# Mutations in a nanobody designed against a lipoyl-binding domain-containing protein

The target was a lipoyl-binding domain-containing protein from Actinomycetota.

Target sequence: MAREVPRFVEPGASVAAGSLIAPMPGTVVRVAVEEGEAVTAGDVVLVLEAMKMEHTVTAPQDGVVVEINARQGQTVDGGYVLAVLAAGEQS

Starting nanobody, numbered sequentially along the chain: QVQLVESGGGLVQAGGSLRLSCAASGFTGEPFMEAWYRQAPGKEREWVAAIVLLLDSTKYADSVKGRFTISRDNAKNTVYLQMNSLKPEDTAVYYCYVQFENNYWGQGTQVTVSA

This is the structural model for those sequences.
């Protein structure tokens, strides 16, 4: 069972359902959504600058933005939880 | 087998209070988030409140801020929604939601707020 494997899964590791984590260390360049906003799969949630390039962090599925845990200019390490999405019914 | 069981719904007059409960069982660890949604007749299901366990925070939709409070009893594996100052527009079926390896939903409990 994957949850029984000690320290194999980082705290805040995204499952497909809703958590967005930083894939590498970087600086938040832009936050493109607001808490409470409905999103569609593929919508840009925020942008990181890492390794001299901008990396978009997108919604993995349709949902609602429950919490944004990052702000423009913030430096984050890999594994940092950037945002939490919940499943949603889209209009 | 994961199960979510809501309770505490009912009929209440405007201005009144109600407390919903969602008892969870069958999880082998802690979920990432627990939340309440609601669906009014003829409308889409909407998010209401969440405990984001992953970040140790609580969040609310603008329409319920200051009136509703989400909380959790870790010993009972139960999440609550305290609803105060209820309005007729709060009338809906309320659903418990748990985010873990999958999305899990309860079957809903009816809340009806009469004028």
């Amino acid at each position: 069972m994957a949850r029984e494997v000690p320290r194999f899964v980082e705290p805040g590791a995204s499952v497909a359902a809703g958590s967005l984590i930083a894939p590498m260390p970087g600086t938040v360049v832009r936050v493109a959504v607001e808490e409470g906003e409905a999103v569609t799969a593929g919508d840009v949630v925020l942008v990181l600058e890492a390794m001299k390039m901008e990396h978009t962090v997108t919604a993995p599925q349709d949902g609602v933005v429950v919490e944004i845990n990052a702000r423009q200019g913030q430096t984050v390490d890999g594994g940092y939880v950037l945002a939490v999405l919940a499943a949603g019914e889209q209009s | 087998q994961v199960q979510l069981v809501e309770s505490g719904g009912g009929l209440v007059q405007a201005g009144g209070s109600l407390r919903l409960s969602c008892a969870a069982s069958g999880f082998t660890g802690e979920p990432f988030m627990e939340a309440w949604y609601r669906q009014a007749p003829g409308k889409e299901r909407e998010w209401v409140a969440a405990i984001v366990l992953l970040l140790d925070s609580t969040k609310y939709a603008d329409s319920v801020k200051g009136r509703f409070t989400i909380s959790r009893d870790n010993a009972k594996n139960t999440v609550y929604l305290q609803m105060n100052s209820l309005k007729p527009e709060d009338t809906a079926v309320y659903y418990c939601y748990v985010q873990f390896e999958n999305n899990y939903w309860g079957q809903g409990t009816q809340v009806t707020v009469s004028a």

Nothing was tested in the laboratory: all structures and all changes in binding are computational predictions.

Step 1. Leu55Tyr sent computed binding sharply down, and the parent sequence was kept. In CDR2, Leu55 had rested against target Glu67, Asn69, Val81 and Val84, whereas the mutant could not be placed reliably on the target. A site that accommodates a compact aliphatic side chain may lack room for a rigid phenol ring.

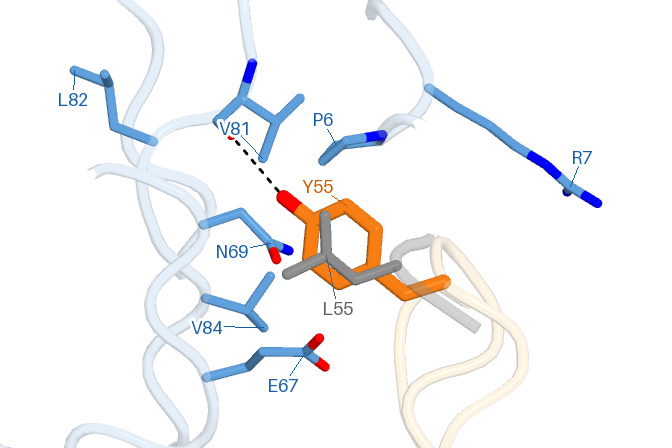
Leu55Tyr near target Glu67, Asn69, Val81 and Val84, with the old side chain gray, the new one orange and target residues blue. Throughout, dashed lines are the polar contacts of just the one model drawn; the text goes by what most predictions agree on, which may be fewer bonds.

Step 2. Phe32Leu/Met33Leu/Val52Ile underperformed in silico and was discarded. In CDR1, Phe32 had lacked a consistent partner, while Met33 had lain against target Val66, Val84 and Ala86. Val52 of CDR2 had also touched Val84. The mutant's position was uncertain, and because all the replacements were hydrophobic, shape seemed a likelier problem than polarity.

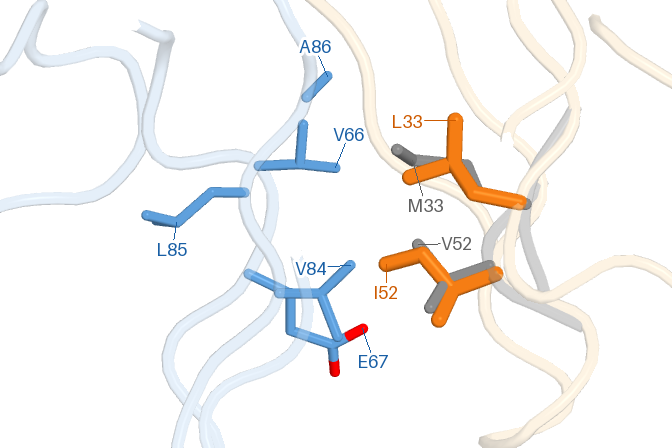
Met33Leu and Val52Ile, laid onto the parent's pose, near target Val66, Val84 and Ala86.

Step 3. Gly29His/Leu55Arg/Asn103Asp was predicted to be very harmful and was dropped. No dependable binding mode emerged. Gly29 in CDR1 had made no lasting contact, and Asn103 in CDR3 had touched target Ala87. Replacing Leu55 with a charged residue beside the target's valines was a plausible cause, though the mutations were not separated.

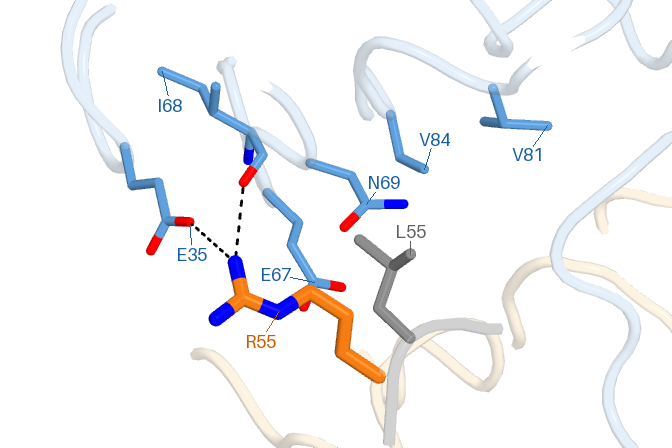
Leu55Arg near target Glu67, Asn69, Val81 and Val84.

Step 4. With Met33Leu alone, the modelled interface improved, and the mutant became the parent sequence. Leucine kept the contacts with target Val66 and Ala86 but no longer reached Val84. In the binder's framework, Trp105 gained a contact with target Ala87, and Arg45 lost one with target Glu89. The less flexible leucine may settle more readily on these nonpolar strand residues. The loss in step 2 therefore probably involved Phe32Leu, Val52Ile or the combination.

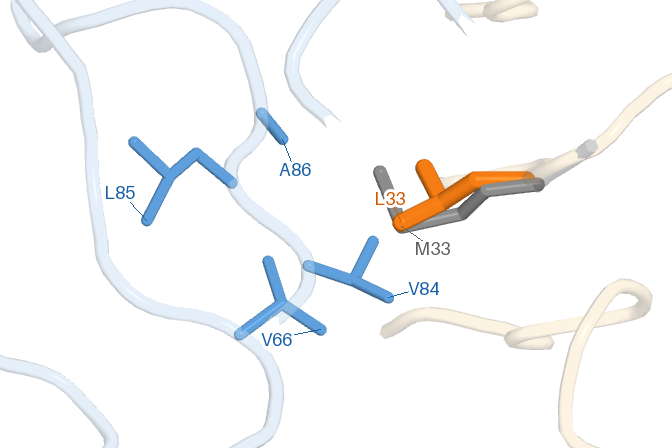
Met33Leu near target Val66, Val84, Leu85 and Ala86.

Step 5. Phe32Asp/Phe100Gly raised computed binding greatly, and both mutations were carried forward. Phe32 had by now lain against target Val15 and Ala16. Asp32 still touched Ala16 and formed hydrogen bonds to its backbone and to target Ser19, as suits a short carboxylate facing exposed donors. In CDR3, Phe100 had only grazed target Ala17, and Gly100 grazed Val15 and Ala16. Binder Tyr97 lost its contact with target Ala86 and its hydrogen bond to the Ala87 backbone. The new polar bonds, the removal of bulk or both could explain the gain.

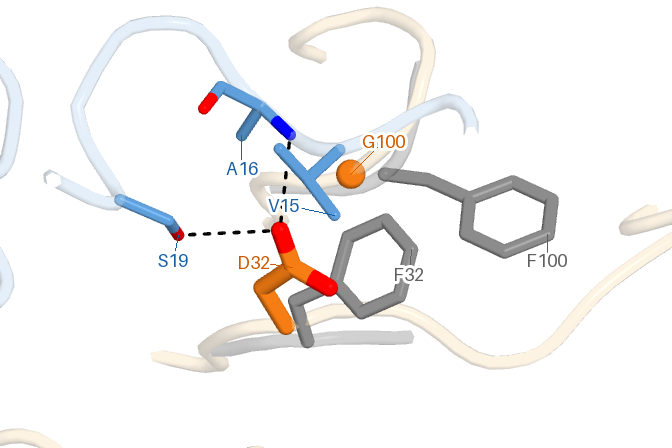
Phe32Asp and Phe100Gly near target Val15, Ala16 and Ser19, with the old binder laid onto the new pose.

Step 6. Leu53Ile was predicted to be harmless but offered no advantage, so leucine stayed. Neither side chain at this CDR2 position engaged the target consistently, which probably explains why exchanging the isomers mattered so little.

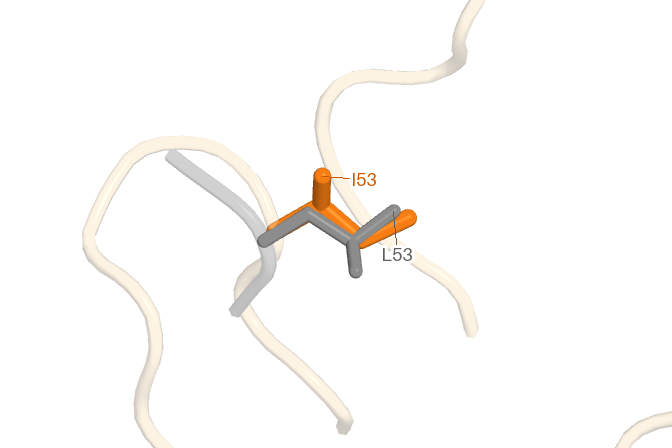
Leu53Ile, with no target residue close enough to be drawn.

Step 7. Leu54Ile/Thr58Ile/Glu101Leu outperformed the parent sequence in silico and replaced it. In CDR2, Leu54 had touched target Val81 and made a backbone hydrogen bond to target Arg7. Ile54 gave up that bond but reached Val15 as well as Val81, while position 58 had no regular partner before or after. In CDR3, Leu101 settled against target Ser14, which Glu101 had only brushed. Fuller packing on the target's loops may have helped, although no single mutation could be credited.

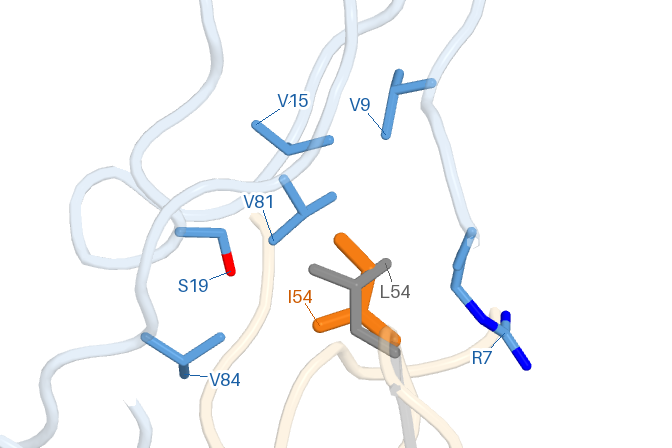
Leu54Ile near target Arg7, Val15, Val81 and Val84.

Step 8. The modelled interface deteriorated markedly with Asp32Ile/Leu101Tyr, and the parent sequence was retained. Ile32, whose side chain cannot form hydrogen bonds, only skimmed target Ala16 and Ser19, and binder Gln99 lost its contact with Ala16. Tyr101 met target Ser14 as leucine had. The contacts thus pointed to the missing aspartate, without excluding a cost from the tyrosine.

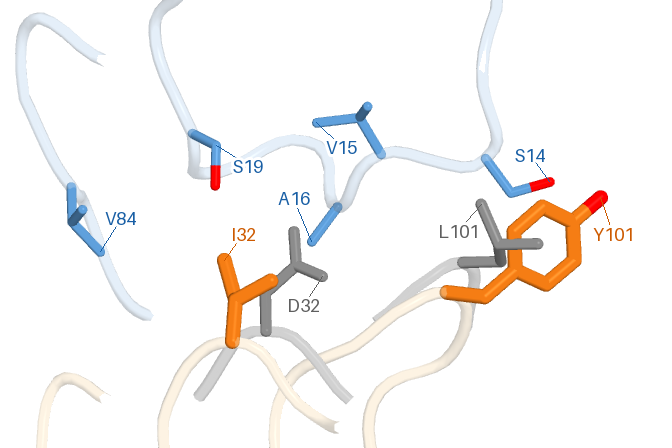
Asp32Ile and Leu101Tyr near target Ser14, Ala16 and Ser19.

Step 9. Computed binding fell steeply with Ala50Ser/Ser57Tyr/Gly100Asn, which was rejected. In CDR2, Ala50 had lightly touched target Val66, and Ser57 had hydrogen-bonded to target Glu67. Gly100 had lain at the edge of target Ala16. Each mutation enlarged a small residue near the target, so crowding was possible, but the mutant's placement was too uncertain to show it.

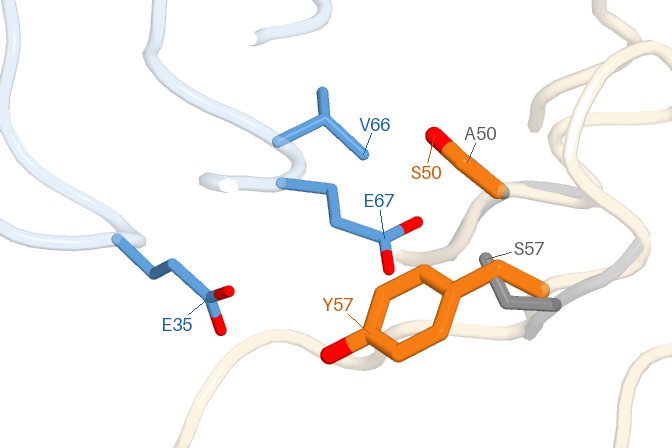
Ser57Tyr and Ala50Ser, laid onto the parent's pose, near target Glu35, Val66 and Glu67.

Step 10. Ile54Asp/Leu55Ile underperformed badly in silico and was not kept. The model found no convincing arrangement for the complex. Aspartate would bring a charge to target Val15 and Val81, where Ile54 had offered hydrocarbon. Isoleucine at 55 branches nearer the backbone than leucine and might also fit less well against target Val81 and Val84.

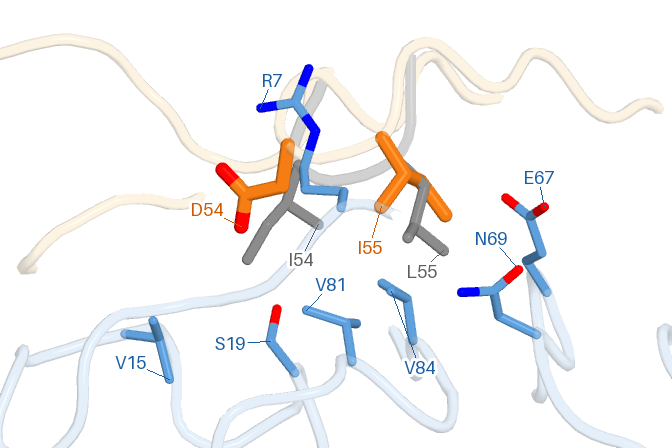
Leu55Ile and Ile54Asp, laid onto the parent's pose, near target Val15, Glu67, Val81 and Val84.

Step 11. Gly100Asp was predicted to be strongly harmful, and glycine remained. The faint contact with target Ala16 gave way to a hydrogen bond between the main chains of Asp100 and target Ala17. Binder Trp105 lost target Ala87, and binder Glu44 moved away from the like-charged target Glu89. These shifts did not readily explain so large a loss. CDR3 may need glycine's small size or backbone freedom here.

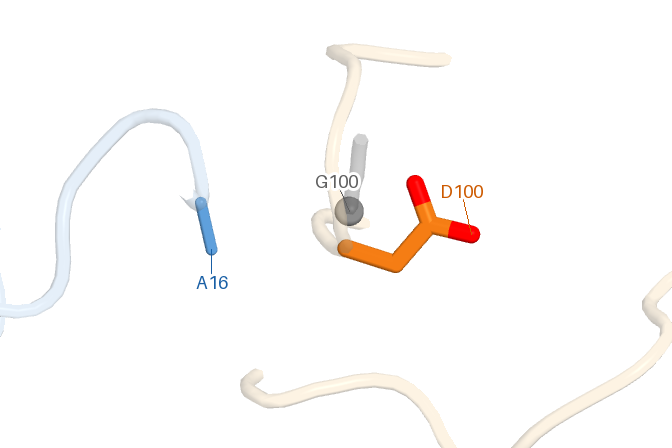
Gly100Asp near target Ala16.

Step 12. Under Leu53Phe/Ile54Glu/Leu55Lys, computed binding went far down, and the parent sequence stood. Leu53 had held no stable contact, but Ile54 and Leu55 together had covered target Val15, Val81 and Val84. No trustworthy pose was obtained, possibly because charged groups are costly to bury against valines, even with target Arg7 and Glu67 nearby as potential partners.

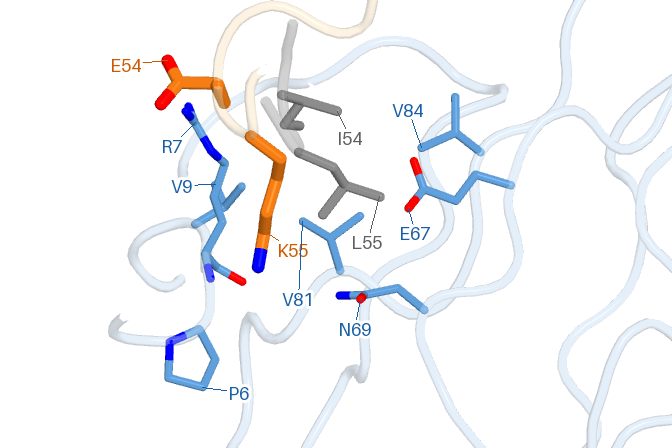
Ile54Glu and Leu55Lys, laid onto the parent's pose, near target Arg7, Glu67, Val81 and Val84.

Step 13. Ile54Trp/Tyr97Leu/Gly100Ile greatly worsened the modelled interface and was set aside. The mutations put a large ring where Ile54 had met target Val15 and Val81, removed the CDR3 tyrosine that lay on target Ala87, and added bulk beside target Ala16. Any of these could have contributed, and the mutant's orientation was left unresolved.

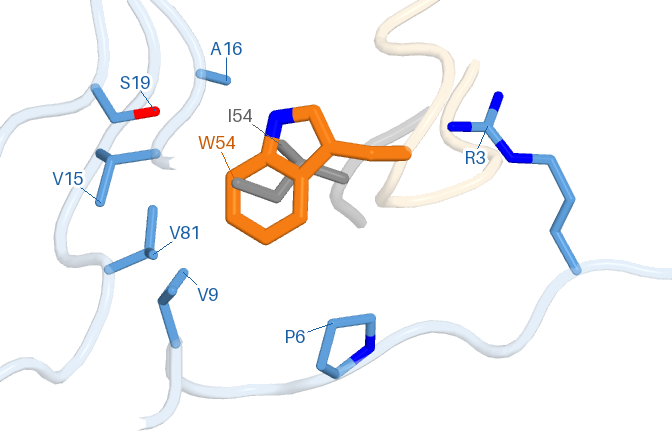
Ile54Trp near target Val15, Ala16, Ser19 and Val81.

Step 14. Leu53Glu/Ser57His/Gln99Val fell far short of the parent sequence in silico and was discarded. Leu53 had no regular contact to lose. Ser57, however, had bonded to target Glu67, and Gln99 in CDR3 had touched target Ala16 while hydrogen-bonding to the backbone of target Leu85. A valine side chain cannot make that bond, and histidine may not reproduce serine's geometry. The complex could not be modelled with confidence.

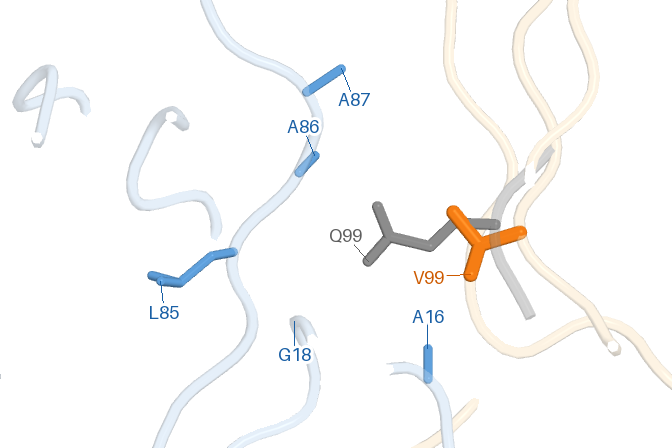
Gln99Val, laid onto the parent's pose, near target Ala16, Leu85 and Ala86.

Step 15. Ile54Val lowered computed binding, so isoleucine was retained. Valine kept target Val81 and restored the backbone hydrogen bond to Arg7, but no longer reached Val15. Binder Asp32 lost its bond to the target Ala16 backbone and Gln99 its contact with that residue, while binder Glu44 gained target Gln90. Isoleucine's extra carbon may help hold the Val15–Ala16 loop against the nanobody.

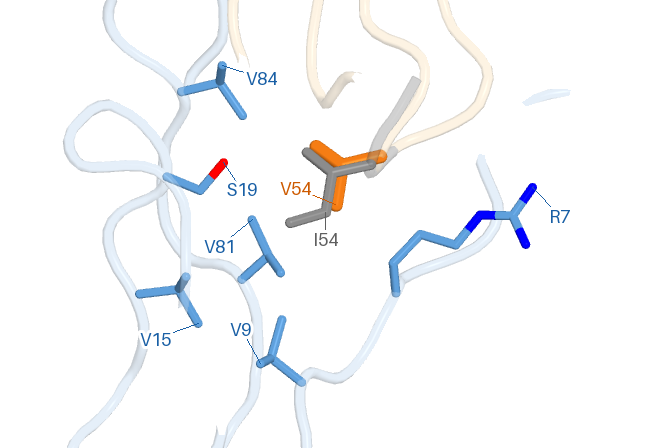
Ile54Val near target Arg7, Val15, Val81 and Val84.

Step 16. Leu33Gly/Gln99Val/Leu101Ser was predicted to be severely harmful and was not adopted. It removed the side chain that had covered target Val66 and Ala86, the amide that had bonded to target Leu85, and much of the bulk facing target Ser14. No reliable pose remained, and the separate costs were unknown.

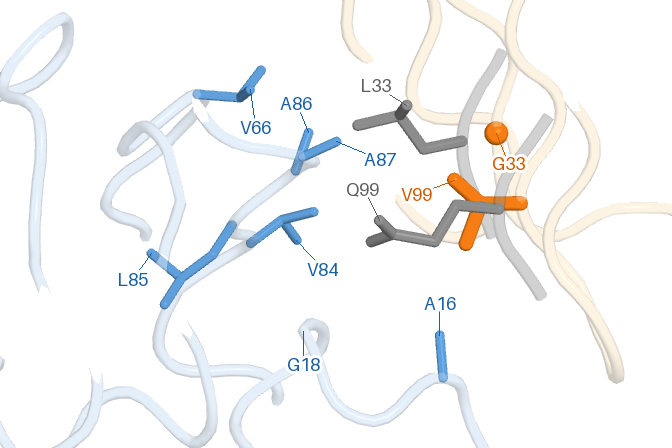
Gln99Val and Leu33Gly, laid onto the parent's pose, near target Ala16, Val66, Leu85 and Ala86.

The best design was the product of step 7, carrying Phe32Asp/Met33Leu/Leu54Ile/Thr58Ile/Phe100Gly/Glu101Leu. It far outperformed the starting nanobody in silico, and its interface was predicted with confidence.

Final nanobody: QVQLVESGGGLVQAGGSLRLSCAASGFTGEPDLEAWYRQAPGKEREWVAAIVLILDSIKYADSVKGRFTISRDNAKNTVYLQMNSLKPEDTAVYYCYVQGLNNYWGQGTQVTVSA

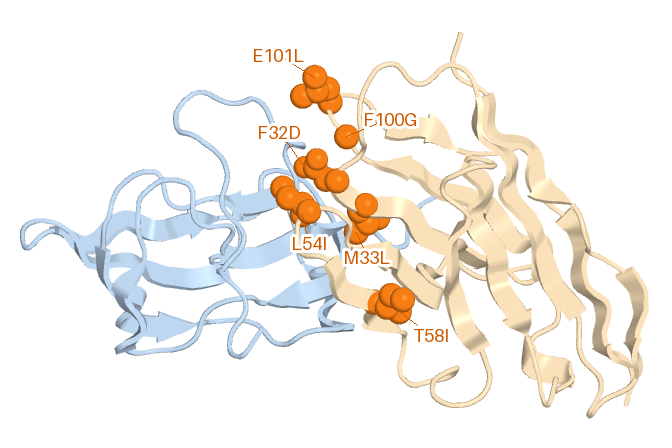
The whole final complex, with the target pale blue, the binder pale orange and side chains that differ from the start as orange spheres.

For this target, the predictions favor medium-sized aliphatic side chains over its exposed nonpolar residues: binder Leu33 on target Val66 and Ala86, Val52 on Val84, Ile54 on Val15 and Val81, and Leu55 on Val81 and Val84. Around these they favor well-placed polar groups, with binder Asp32 bonding to target Ala16 and Ser19, Ser57 to Glu67, and Gln99 to the Leu85 backbone. Glycine is preferred at binder position 100, with Leu101 resting on target Ser14.

The model also kept several residues that were never mutated. Binder Lys59 formed a salt bridge with target Glu35, Trp47 covered target Val64 and Val66, and Tyr37 and Trp105 joined Tyr97 around target Ala87.

The predictions argue against tyrosine at binder position 55, shortening Ile54 to valine, and aspartate at 100. Less directly, since these mutations were tried only in combination, they disfavor charges at 54 or 55, tryptophan at 54, large rings at 57, and loss of the hydrogen-bonding side chains at 32 and 99.